The starting design is an antibody Fv that sits across a strand and neighbouring helices of its target, an orphan protein from Gammaproteobacteria. Every structure and outcome here is a computational prediction, and none comes from an assay.

Target sequence: MTNENKVIYSMTWFQPEEWQKLKETVDDPTSLDDSYENWKKGAEQAIRDFREKGQTVQKISVKIDKLLAWCNTQGLKPDAKARAQYAAYLAQQKASK

Starting design: VH: QVQLVQSGAEVKKPGSSVKVSCKASGGTFNLNIFSWVRQAPGQGLEWMGWIRPLFGTPNYAQKFQGRVIITADESSNTAYMELNSLKSEDTAVYYCAKGKFKLLKYDIIDPYGPLDIWGQGTMVTVSS VL: DIVLTQTPLSLPVSLGDQASISCRSSQSLLHSNGENYLHWYLQKPGQSPKLLIYKASNRASGVPDRFSGSGSGTDFTLKISRVEAEDLGVYFCSQQVSSPTITFGAGTKLELK

Predicted structure:
């Protein structure tokens, strides 16, 4: 009868082809690893750390050109908060399909 | 700043159901967790459950499992709480409230936080 | 489930008094990240609850500095250095230790003598 109450986290996820553009265009470049490989390794370790505590992290893929266009229409700088807002917007659009 | 506006008061008969709405304005509806908390007259606060609209998965307090349905409609930025098989002891003010989220490293959103924004409350009276 | 016990349940005061409210938890609220996931809310008569203190000791935006929170693990205290009329109401402690489940204490009514 029990319904497990699980915390679900979300993460903005980048494909390797997006990395160079991301580094060139974010408002917070020092918050990102030097290389995609280092970023991915750290991000996947963070996901594993959450999973070991019974917590799930869902990846939300983001394309940088579309993120920048969306930020421009919203009057936002492309920092971590704006990236998270855009990821939520993408998930919302999928649900409305 | 986010505001939460709830639907109006309701009078219900035992055995019926009620569905209370909570419309969020301003902000990032999908990033937040929305909780439902009730307060019987003269009593304390009782958490009923929560939903994160991004994933659509509700979580319920054990006491309400099987009687409560919490949903979210992302197109209208509205969360809902439906309570079924109403009894007189369900007479209460029903609040929706938003948890404050926190950004973590790697753009991870931590949706856990105190309930920093509360709706005005919806009085539900269950009487025969 | 984590049980929060508030004392006293009723606290009569005169304006200008110092007030102190206790919240004791059945389990530690200290997260491995070093933070205590205990929050305080004030519900004034006829109003919705409002966040007052979060993570044991942090004042929410707009909360006067006469309010302070302290404690760690299982024992927490809210203090009001000089009670004003707008401080009257019911104070609730609440916990959310990296869990979807939220628990409230029974409340402490701060009222005039």
């Amino acid at each position: 009868m029990t319904n497990e109450n699980k915390v679900i986290y979300s993460m903005t996820w980048f494909q390797p082809e997006e990395w160079q553009k991301l580094k060139e265009t974010v408002d917070d470049p020092t918050s990102l690893d030097d290389s995609y490989e280092n970023w991915k390794k750290g991000a996947e370790q963070a996901i594993r750390d959450f999973r070991e505590k019974g917590q799930t992290v869902q990846k939300i893929s983001v394309k940088i050109d579309k993120l920048l266009a969306w930020c421009n229409t919203q009057g936002l700088k492309p920092d971590a908060k704006a990236r998270a807002q855009y990821a939520a917007y993408l998930a919302q659009q999928k649900a409305s399909k | 700043q986010v505001q939460l506006v709830q639907s109006g008061a309701e009078v219900k008969k035992p055995g019926s159901s009620v569905k209370v709405s909570c419309k969020a304005s301003g902000g990032t509806f999908n990033l937040n967790i929305f909780s439902w908390v009730r307060q019987a007259p003269g009593q304390g606060l009782e958490w009923m459950g929560w939903i994160r609209p991004l994933f659509g998965t509700p979580n319920y307090a054990q006491k309400f499992q099987g009687r409560v349905i919490i949903t979210a409609d992302e197109s209208s930025n509205t969360a809902y709480m439906e309570l079924n098989s109403l009894k007189s002891e369900d007479t209460a003010v029903y609040y929706c409230a938003k948890g404050k989220f926190k950004l973590l490293k790697y753009d991870i959103i931590d949706p856990y936080g105190p309930l920093d924004i509360w709706g005005q409350g919806t009085m539900v009276t269950v009487s025969s | 489930d984590i049980v929060l016990t508030q004392t006293p349940l009723s606290l009569p005061v005169s304006l200008g008094d110092q007030a102190s409210i206790s919240c004791r938890s059945s389990q530690s609220l200290l997260h491995s990240n070093g933070e205590n996931y205990l929050h305080w809310y004030l519900q004034k008569p006829g109003q919705s609850p409002k966040l007052l203190i979060y993570k044991a000791s942090n004042r929410a935006s707009g909360v006067p500095d006469r309010f302070s929170g302290s404690g760690s693990g299982t024992d927490f205290t809210l203090k009001i250095s000089r009670v004003e009329a707008e401080d009257l109401g019911v104070y609730f402690c609440s916990q959310q230790v990296s869990s979807p489940t939220i628990t409230f204490g029974a409340g402490t009514k701060l009222e005039l003598k």

Numbering is sequential along each chain, with no antibody scheme. In CDR-H3, heavy-chain Tyr106 lies against the target helix spanning Trp39 to Ala46, heavy-chain Asp107 forms a salt bridge with target Arg83, and heavy-chain Ile108 meets target Tyr9, Met11 and Phe50. CDR-H2 follows the target strand around Ile8, while CDR-H1 rests on the target helix around Ala88. Light-chain Pro100 touches target Asn5 and Val7.

Round 1. Given heavy-chain F55L/L103F/D110M, the variant is expected to fall far short of the starting design in binding. Beforehand, heavy-chain Phe55 covers target Ile8, Ser10 and Gln58, heavy-chain Leu103 meets target Ala80 and Lys81, and heavy-chain Asp110 leans on target Tyr9. The variant cannot be placed reliably, so its contacts are unknown. Losing a ring, adding bulk or removing a charge could each be responsible. The starting design remains the incumbent, the best so far.

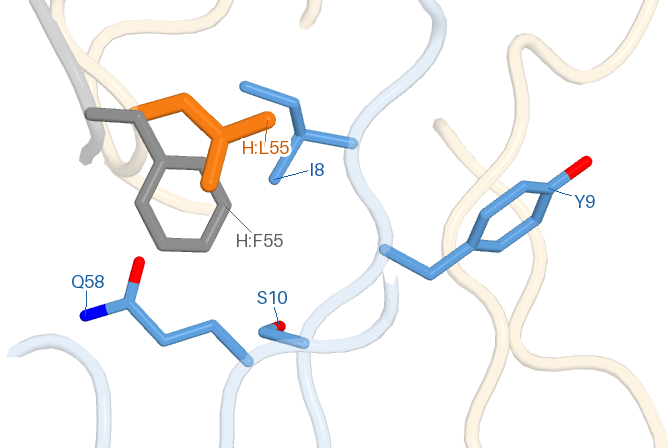
Heavy-chain F55L laid onto the earlier pose near target Ile8, Tyr9, Ser10 and Gln58, with the old side chain gray, the new one orange and target residues blue. Each close-up shows one of several predicted models, with close polar atoms joined by dashes; a bond that most other predictions lack is treated as absent in the text.

Round 2. Our model suggests that heavy-chain R52L/L104R/I109L severely hinders recognition of the target. In the incumbent, heavy-chain Arg52 hydrogen-bonds to target Ser10 and the Ile8 backbone, which a leucine side chain cannot do. Heavy-chain Ile109 pairs backbones with target Ser10 and touches target Ala84, while heavy-chain Leu104 only grazes target Phe50. No dependable complex emerges. Disturbed bonding along the strand is a plausible cause, though the mutations cannot be separated.

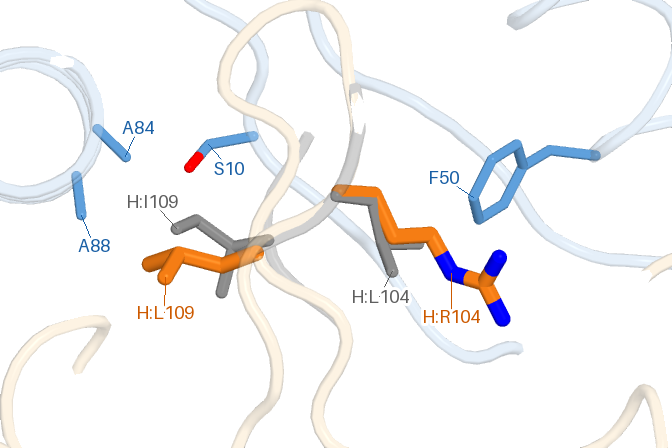
Heavy-chain I109L/L104R with target Ser10, Phe50, Ala84 and Ala88.

Round 3. If we introduce heavy-chain D107Q/I109Q with light-chain S98Q, the prediction is much looser binding. Glutamine lacks the charge that heavy-chain Asp107 offers target Arg83, and at heavy-chain 109 it puts a polar amide where a hydrocarbon meets target Ala84. Light-chain Ser98 has no consistent contact to lose. The variant's placement is uncertain, but chemistry points toward the heavy-chain mutations.

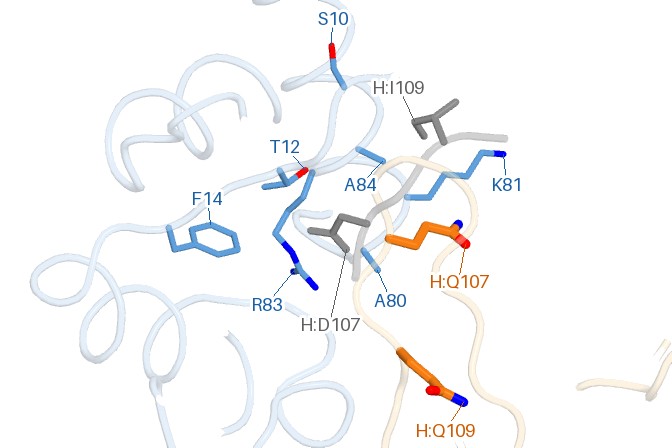
Heavy-chain D107Q/I109Q with target Ser10, Thr12, Arg83 and Ala84.

Round 4. Scoring of heavy-chain T28K/D107S places its predicted binding far below the incumbent's. Heavy-chain Thr28 rests on target Gln85, and heavy-chain Asp107 lies against target Thr12 while pairing with Arg83. Neutral serine cannot keep that salt bridge, and the variant finds no convincing pose. This again suggests that the acid matters, although the added lysine may share the blame.

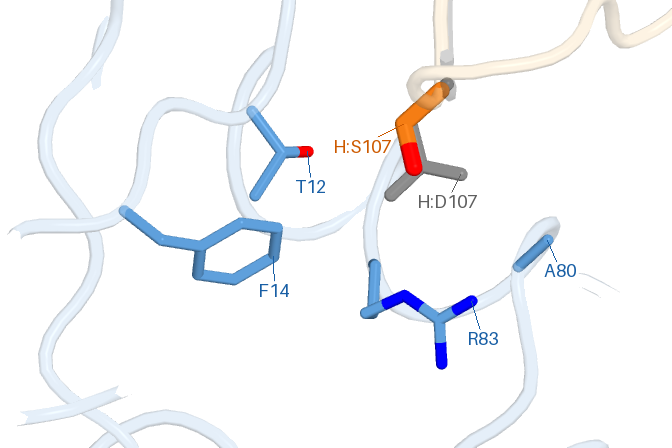
Heavy-chain D107S with target Thr12, Phe14, Ala80 and Arg83.

Round 5. For heavy-chain I33A with light-chain S99I, the computed effect on binding is favorable. Light-chain Ser99 only brushes target Val7, whereas isoleucine settles against it, a natural pairing of nonpolar side chains. Heavy-chain 33 has no regular target contact before or after. Some packing disappears: heavy-chain Asn30 on target Ala88, heavy-chain Leu31 on target Ala84, and light-chain Pro100 on target Asn5. Covering the valine is the visible explanation, but an indirect effect of the alanine remains possible. Both mutations carry forward in the new incumbent.

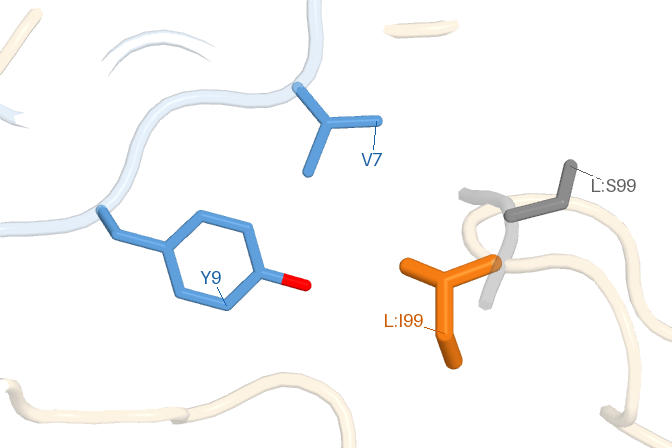
Light-chain S99I with target Val7 and Tyr9.

Round 6. Swapping in heavy-chain T57Y/I108E is predicted to leave the antibody a far weaker binder. Heavy-chain Ile108 occupies the hydrophobic patch of target Tyr9, Met11 and Phe50, where burying a glutamate would probably be costly. Heavy-chain Thr57 lies against target Ile8, and tyrosine might crowd that spot. Without a trustworthy pose, neither explanation can be confirmed.

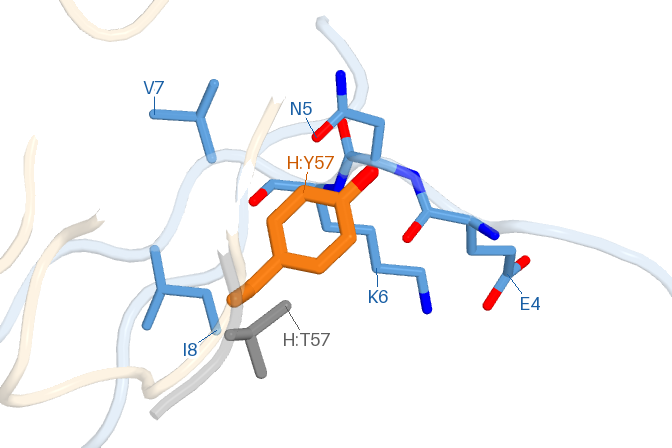
Heavy-chain T57Y laid onto the earlier pose beside target Glu4 through Ile8.

Round 7. Given heavy-chain Y112K, the variant is expected to bind far less well than the incumbent. The tyrosine lies over target Val7 and Tyr9 and hydrogen-bonds to the target Ile8 backbone. With lysine, no reliable binding arrangement is found. This mutation stands alone, so the loss belongs to it, presumably because a flexible, charged chain replaces a broad ring poorly on this strand.

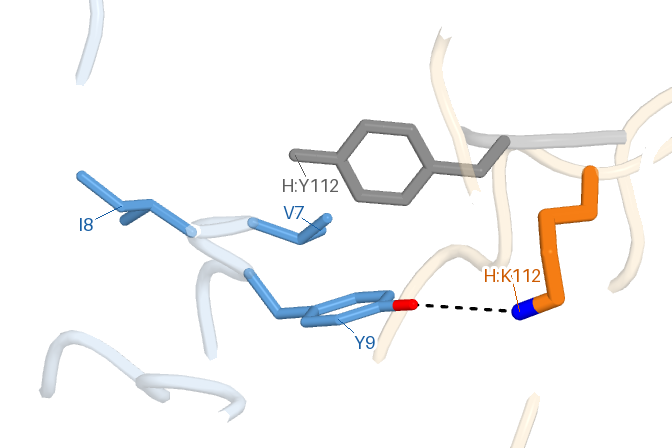
Heavy-chain Y112K with target Val7, Ile8 and Tyr9.

Round 8. Our model suggests that heavy-chain N30S/F55Y with light-chain P100D hinders recognition. Heavy-chain Tyr55 trades the phenylalanine's contacts with target Ile8, Ser10 and Gln58 for packing and backbone-directed hydrogen bonds at target Ile8 and Tyr9. Heavy-chain 30 now only skims target Gln92 and Ala88, and light-chain 100 loses its close fit on target Val7. Elsewhere, heavy-chain Asp107 gains a hydrogen bond to target Thr12, while heavy-chain Arg52 loses its bond to target Ser10. The lost packing may outweigh the new bonds. The incumbent stays.

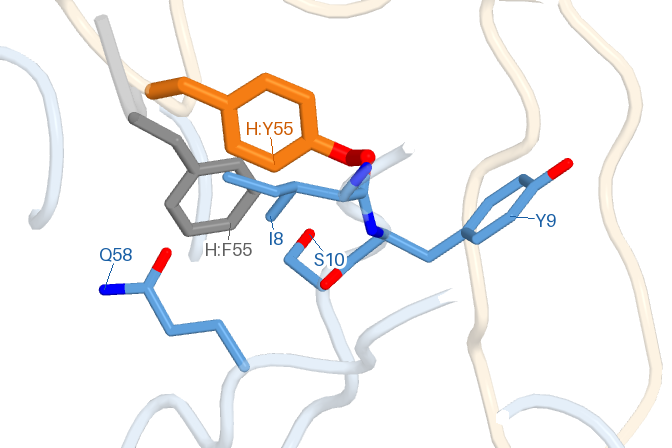
Heavy-chain F55Y with target Ile8, Tyr9, Ser10 and Gln58.

Round 9. If we introduce heavy-chain L103I, predicted binding holds about steady. Isoleucine keeps the leucine's contacts with target Ala80 and Lys81 and adds Ala84. Light-chain Ser32 gains a hydrogen bond to target Lys53, but heavy-chain Leu31 leaves target Ala88 and heavy-chain Phe55 leaves target Gln58. This helix surface seems to accept either aliphatic shape. The mutation is not kept.

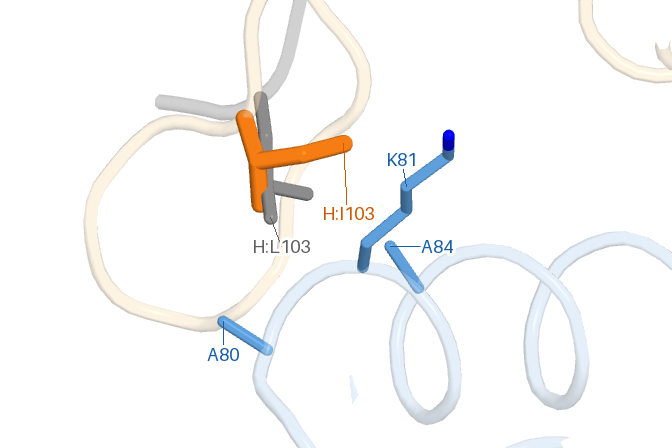
Heavy-chain L103I with target Ala80, Lys81 and Ala84.

Round 10. Scoring of heavy-chain F55Y alone places it above the incumbent in predicted binding. Tyrosine touches the same target residues as phenylalanine, Ile8, Ser10 and Gln58, and heavy-chain Leu31 regains target Ala84. A hydroxyl may suit these partly polar surroundings, but no new hydrogen bond appears, so the contacts explain little. The setback in round 8 now seems to come from the accompanying mutations or their combination with this one. Heavy-chain Tyr55 joins the incumbent.

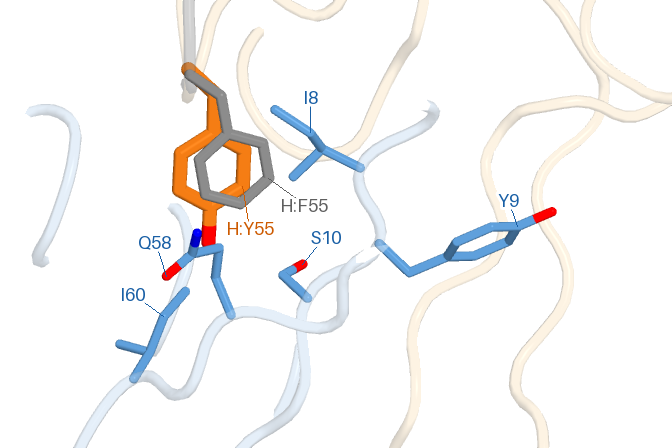
Heavy-chain F55Y with target Ile8, Tyr9, Ser10, Gln58 and Ile60.

Round 11. For heavy-chain L54V/L103D/D107S, the computed effect on binding is strongly unfavorable. Valine shortens the heavy-chain side chain that reaches target Ala91, and aspartate replaces the nonpolar contact with target Ala80 and Lys81. Serine again removes the charge facing target Arg83, at a residue that also pairs backbones with target Thr12. No credible pose results. The salt bridge is a recurring suspect, though this round does not isolate it.

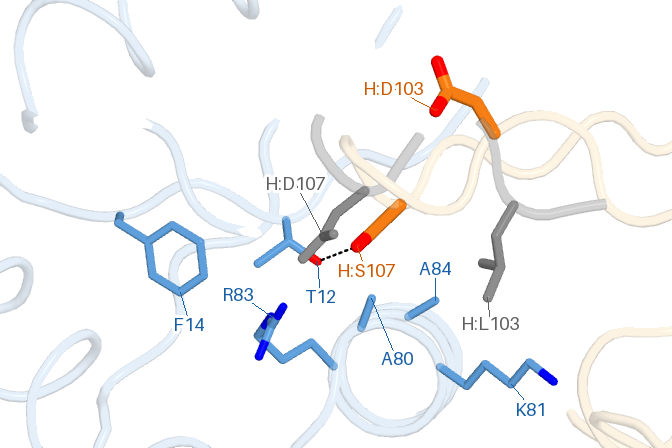
Heavy-chain D107S/L103D with target Thr12, Ala80, Lys81 and Arg83.

Round 12. Swapping in heavy-chain Y106T/D110Y with light-chain P100T is expected to leave a much weaker binder. Heavy-chain Tyr106 spreads across target Trp39, Gly42, Ala43 and Ala46, where small residues let a ring lie close to the helix. Threonine is probably too short to cover that face. The other mutations alter contacts with target Tyr9 and Val7, respectively, and with the complex poorly defined, any of them could contribute.

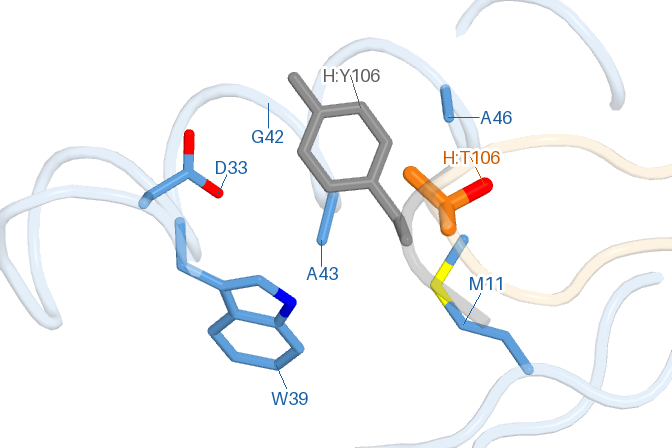
Heavy-chain Y106T with target Trp39, Gly42, Ala43 and Ala46.

Round 13. Given heavy-chain L31F/I108L/G113Q, the variant is expected to surpass the incumbent in binding. Heavy-chain Leu108 keeps the isoleucine's hold on target Tyr9, Met11 and Phe50, preserving the hydrophobic match. Heavy-chain 31 shifts from target Ala84, Gln85 and Ala88 to Lys81 and Gln85, while heavy-chain 113 has no lasting target contact in either form.

The neighbours rearrange too. Heavy-chain Leu54 leaves target Ala91 for Gln85 and Ala88, and its backbone hydrogen-bonds to target Gln92. Heavy-chain Arg52 loses its bond to target Ser10, and heavy-chain Tyr55 comes off target Ile8. A better fit along the helix may explain the gain, but no single mutation can claim it. All three carry forward.

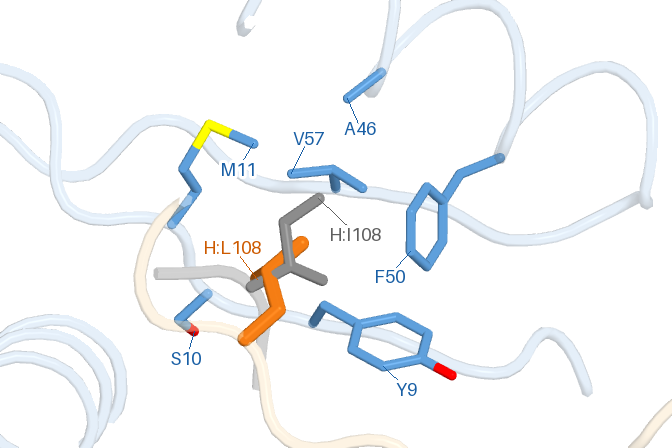
Heavy-chain I108L with target Tyr9, Met11, Ala46 and Phe50.

Round 14. Our model suggests that heavy-chain T28S/N30I leaves recognition essentially unaffected. Heavy-chain Ile30 rests on target Gln85, which the asparagine only grazes, and heavy-chain Ser28 brushes target Lys81 where threonine has no consistent contact. These positions appear peripheral, so a little extra contact may count for little. Neither mutation is retained.

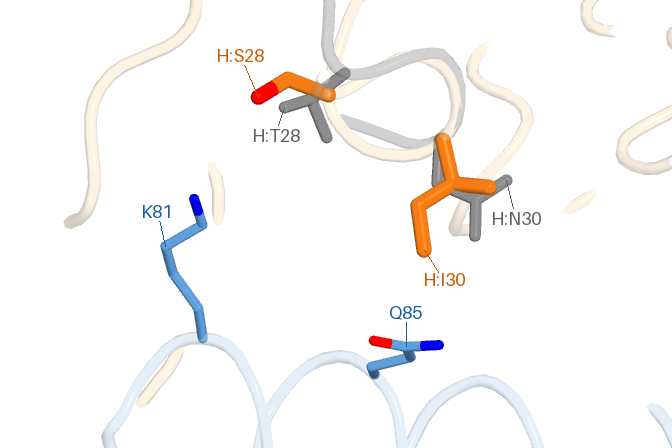
Heavy-chain N30I/T28S with target Lys81 and Gln85.

Round 15. If we introduce heavy-chain Y112S with light-chain P100D, modelled binding becomes much looser. In this incumbent, heavy-chain Tyr112 only skims target Gln55, and serine makes no lasting contact. Light-chain Pro100 sits against target Val7, which aspartate hardly reaches. As in round 8, an acid seems a poor partner for that valine. These modest contact changes do not explain so large a drop; the tyrosine may also support the shape of its loop.

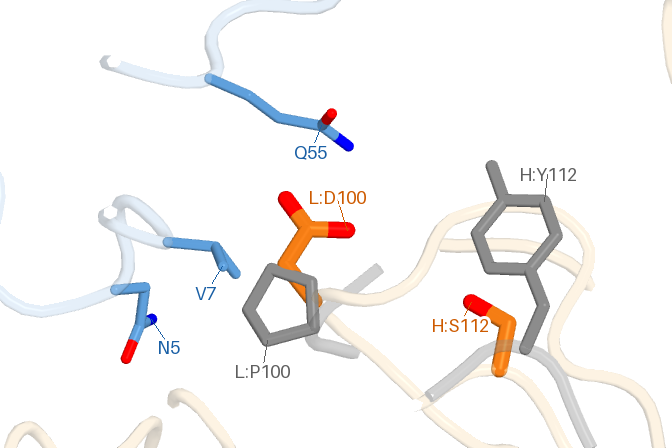
Light-chain P100D and heavy-chain Y112S with target Asn5, Val7 and Gln55.

Round 16. Scoring of heavy-chain L103R/Y106W puts predicted binding far below the incumbent's. Heavy-chain Tyr106 covers target Met11, Trp39, Gly42, Ala43 and Ala46 and hydrogen-bonds to the Gly42 backbone. Tryptophan is larger and lacks the hydroxyl. Arginine replaces a leucine touching target Ala80 and would bring positive charge near target Lys81. Crowding and repulsion are both plausible, but the variant has no dependable pose to distinguish them.

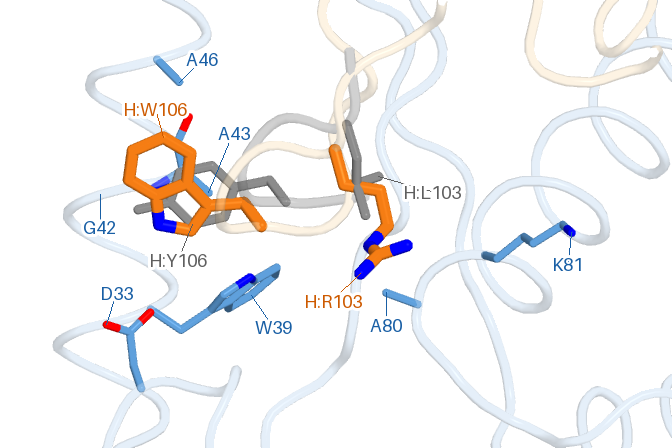
Heavy-chain Y106W/L103R with target Trp39, Gly42, Ala43, Ala46, Ala80 and Lys81.

The best design overall is the incumbent from round 13, carrying heavy-chain L31F/I33A/F55Y/I108L/G113Q and light-chain S99I. It is predicted to bind far better than the start, and its interface is modelled with confidence.

Final design: VH: QVQLVQSGAEVKKPGSSVKVSCKASGGTFNFNAFSWVRQAPGQGLEWMGWIRPLYGTPNYAQKFQGRVIITADESSNTAYMELNSLKSEDTAVYYCAKGKFKLLKYDLIDPYQPLDIWGQGTMVTVSS VL: DIVLTQTPLSLPVSLGDQASISCRSSQSLLHSNGENYLHWYLQKPGQSPKLLIYKASNRASGVPDRFSGSGSGTDFTLKISRVEAEDLGVYFCSQQVSIPTITFGAGTKLELK

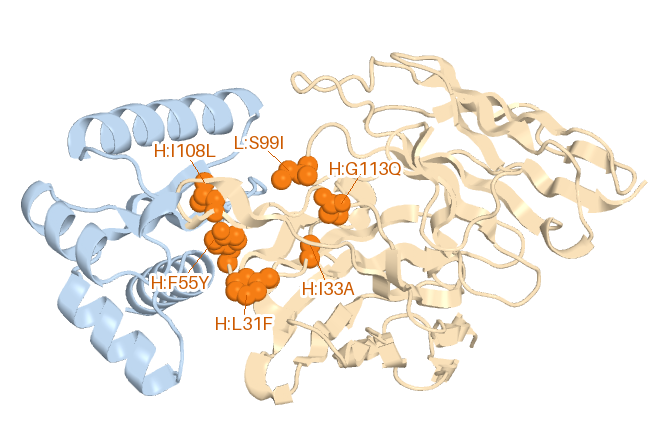
The whole final complex, with the target pale blue, the binder pale orange and side chains that differ from the start as orange spheres.

Against this target, the predictions favor an interface centred on heavy-chain CDR-H3: tyrosine at 106 against the target helix around Gly42, aspartate at 107 facing target Arg83, and an aliphatic side chain at 108 in the patch of target Tyr9, Met11 and Phe50. Leucine or isoleucine at heavy-chain 103 and isoleucine at heavy-chain 109 cover target Ala80 and Ala84. Along the target strand, they favor heavy-chain Arg52 for hydrogen bonding, tyrosine over phenylalanine at heavy-chain 55, and nonpolar light-chain Ile99 and Pro100 around target Val7. Heavy-chain Phe31 and Leu54 cover the target helix near Gln85, and heavy-chain Tyr112 is worth keeping despite its faint final contact.

The predictions disfavor neutralizing heavy-chain 107, putting charges on the nonpolar contacts, and replacing the tyrosines at heavy-chain 106 and 112. Only heavy-chain F55Y, L103I and Y112K are tested alone, so the remaining preferences are inferences from grouped mutations and modelled contacts.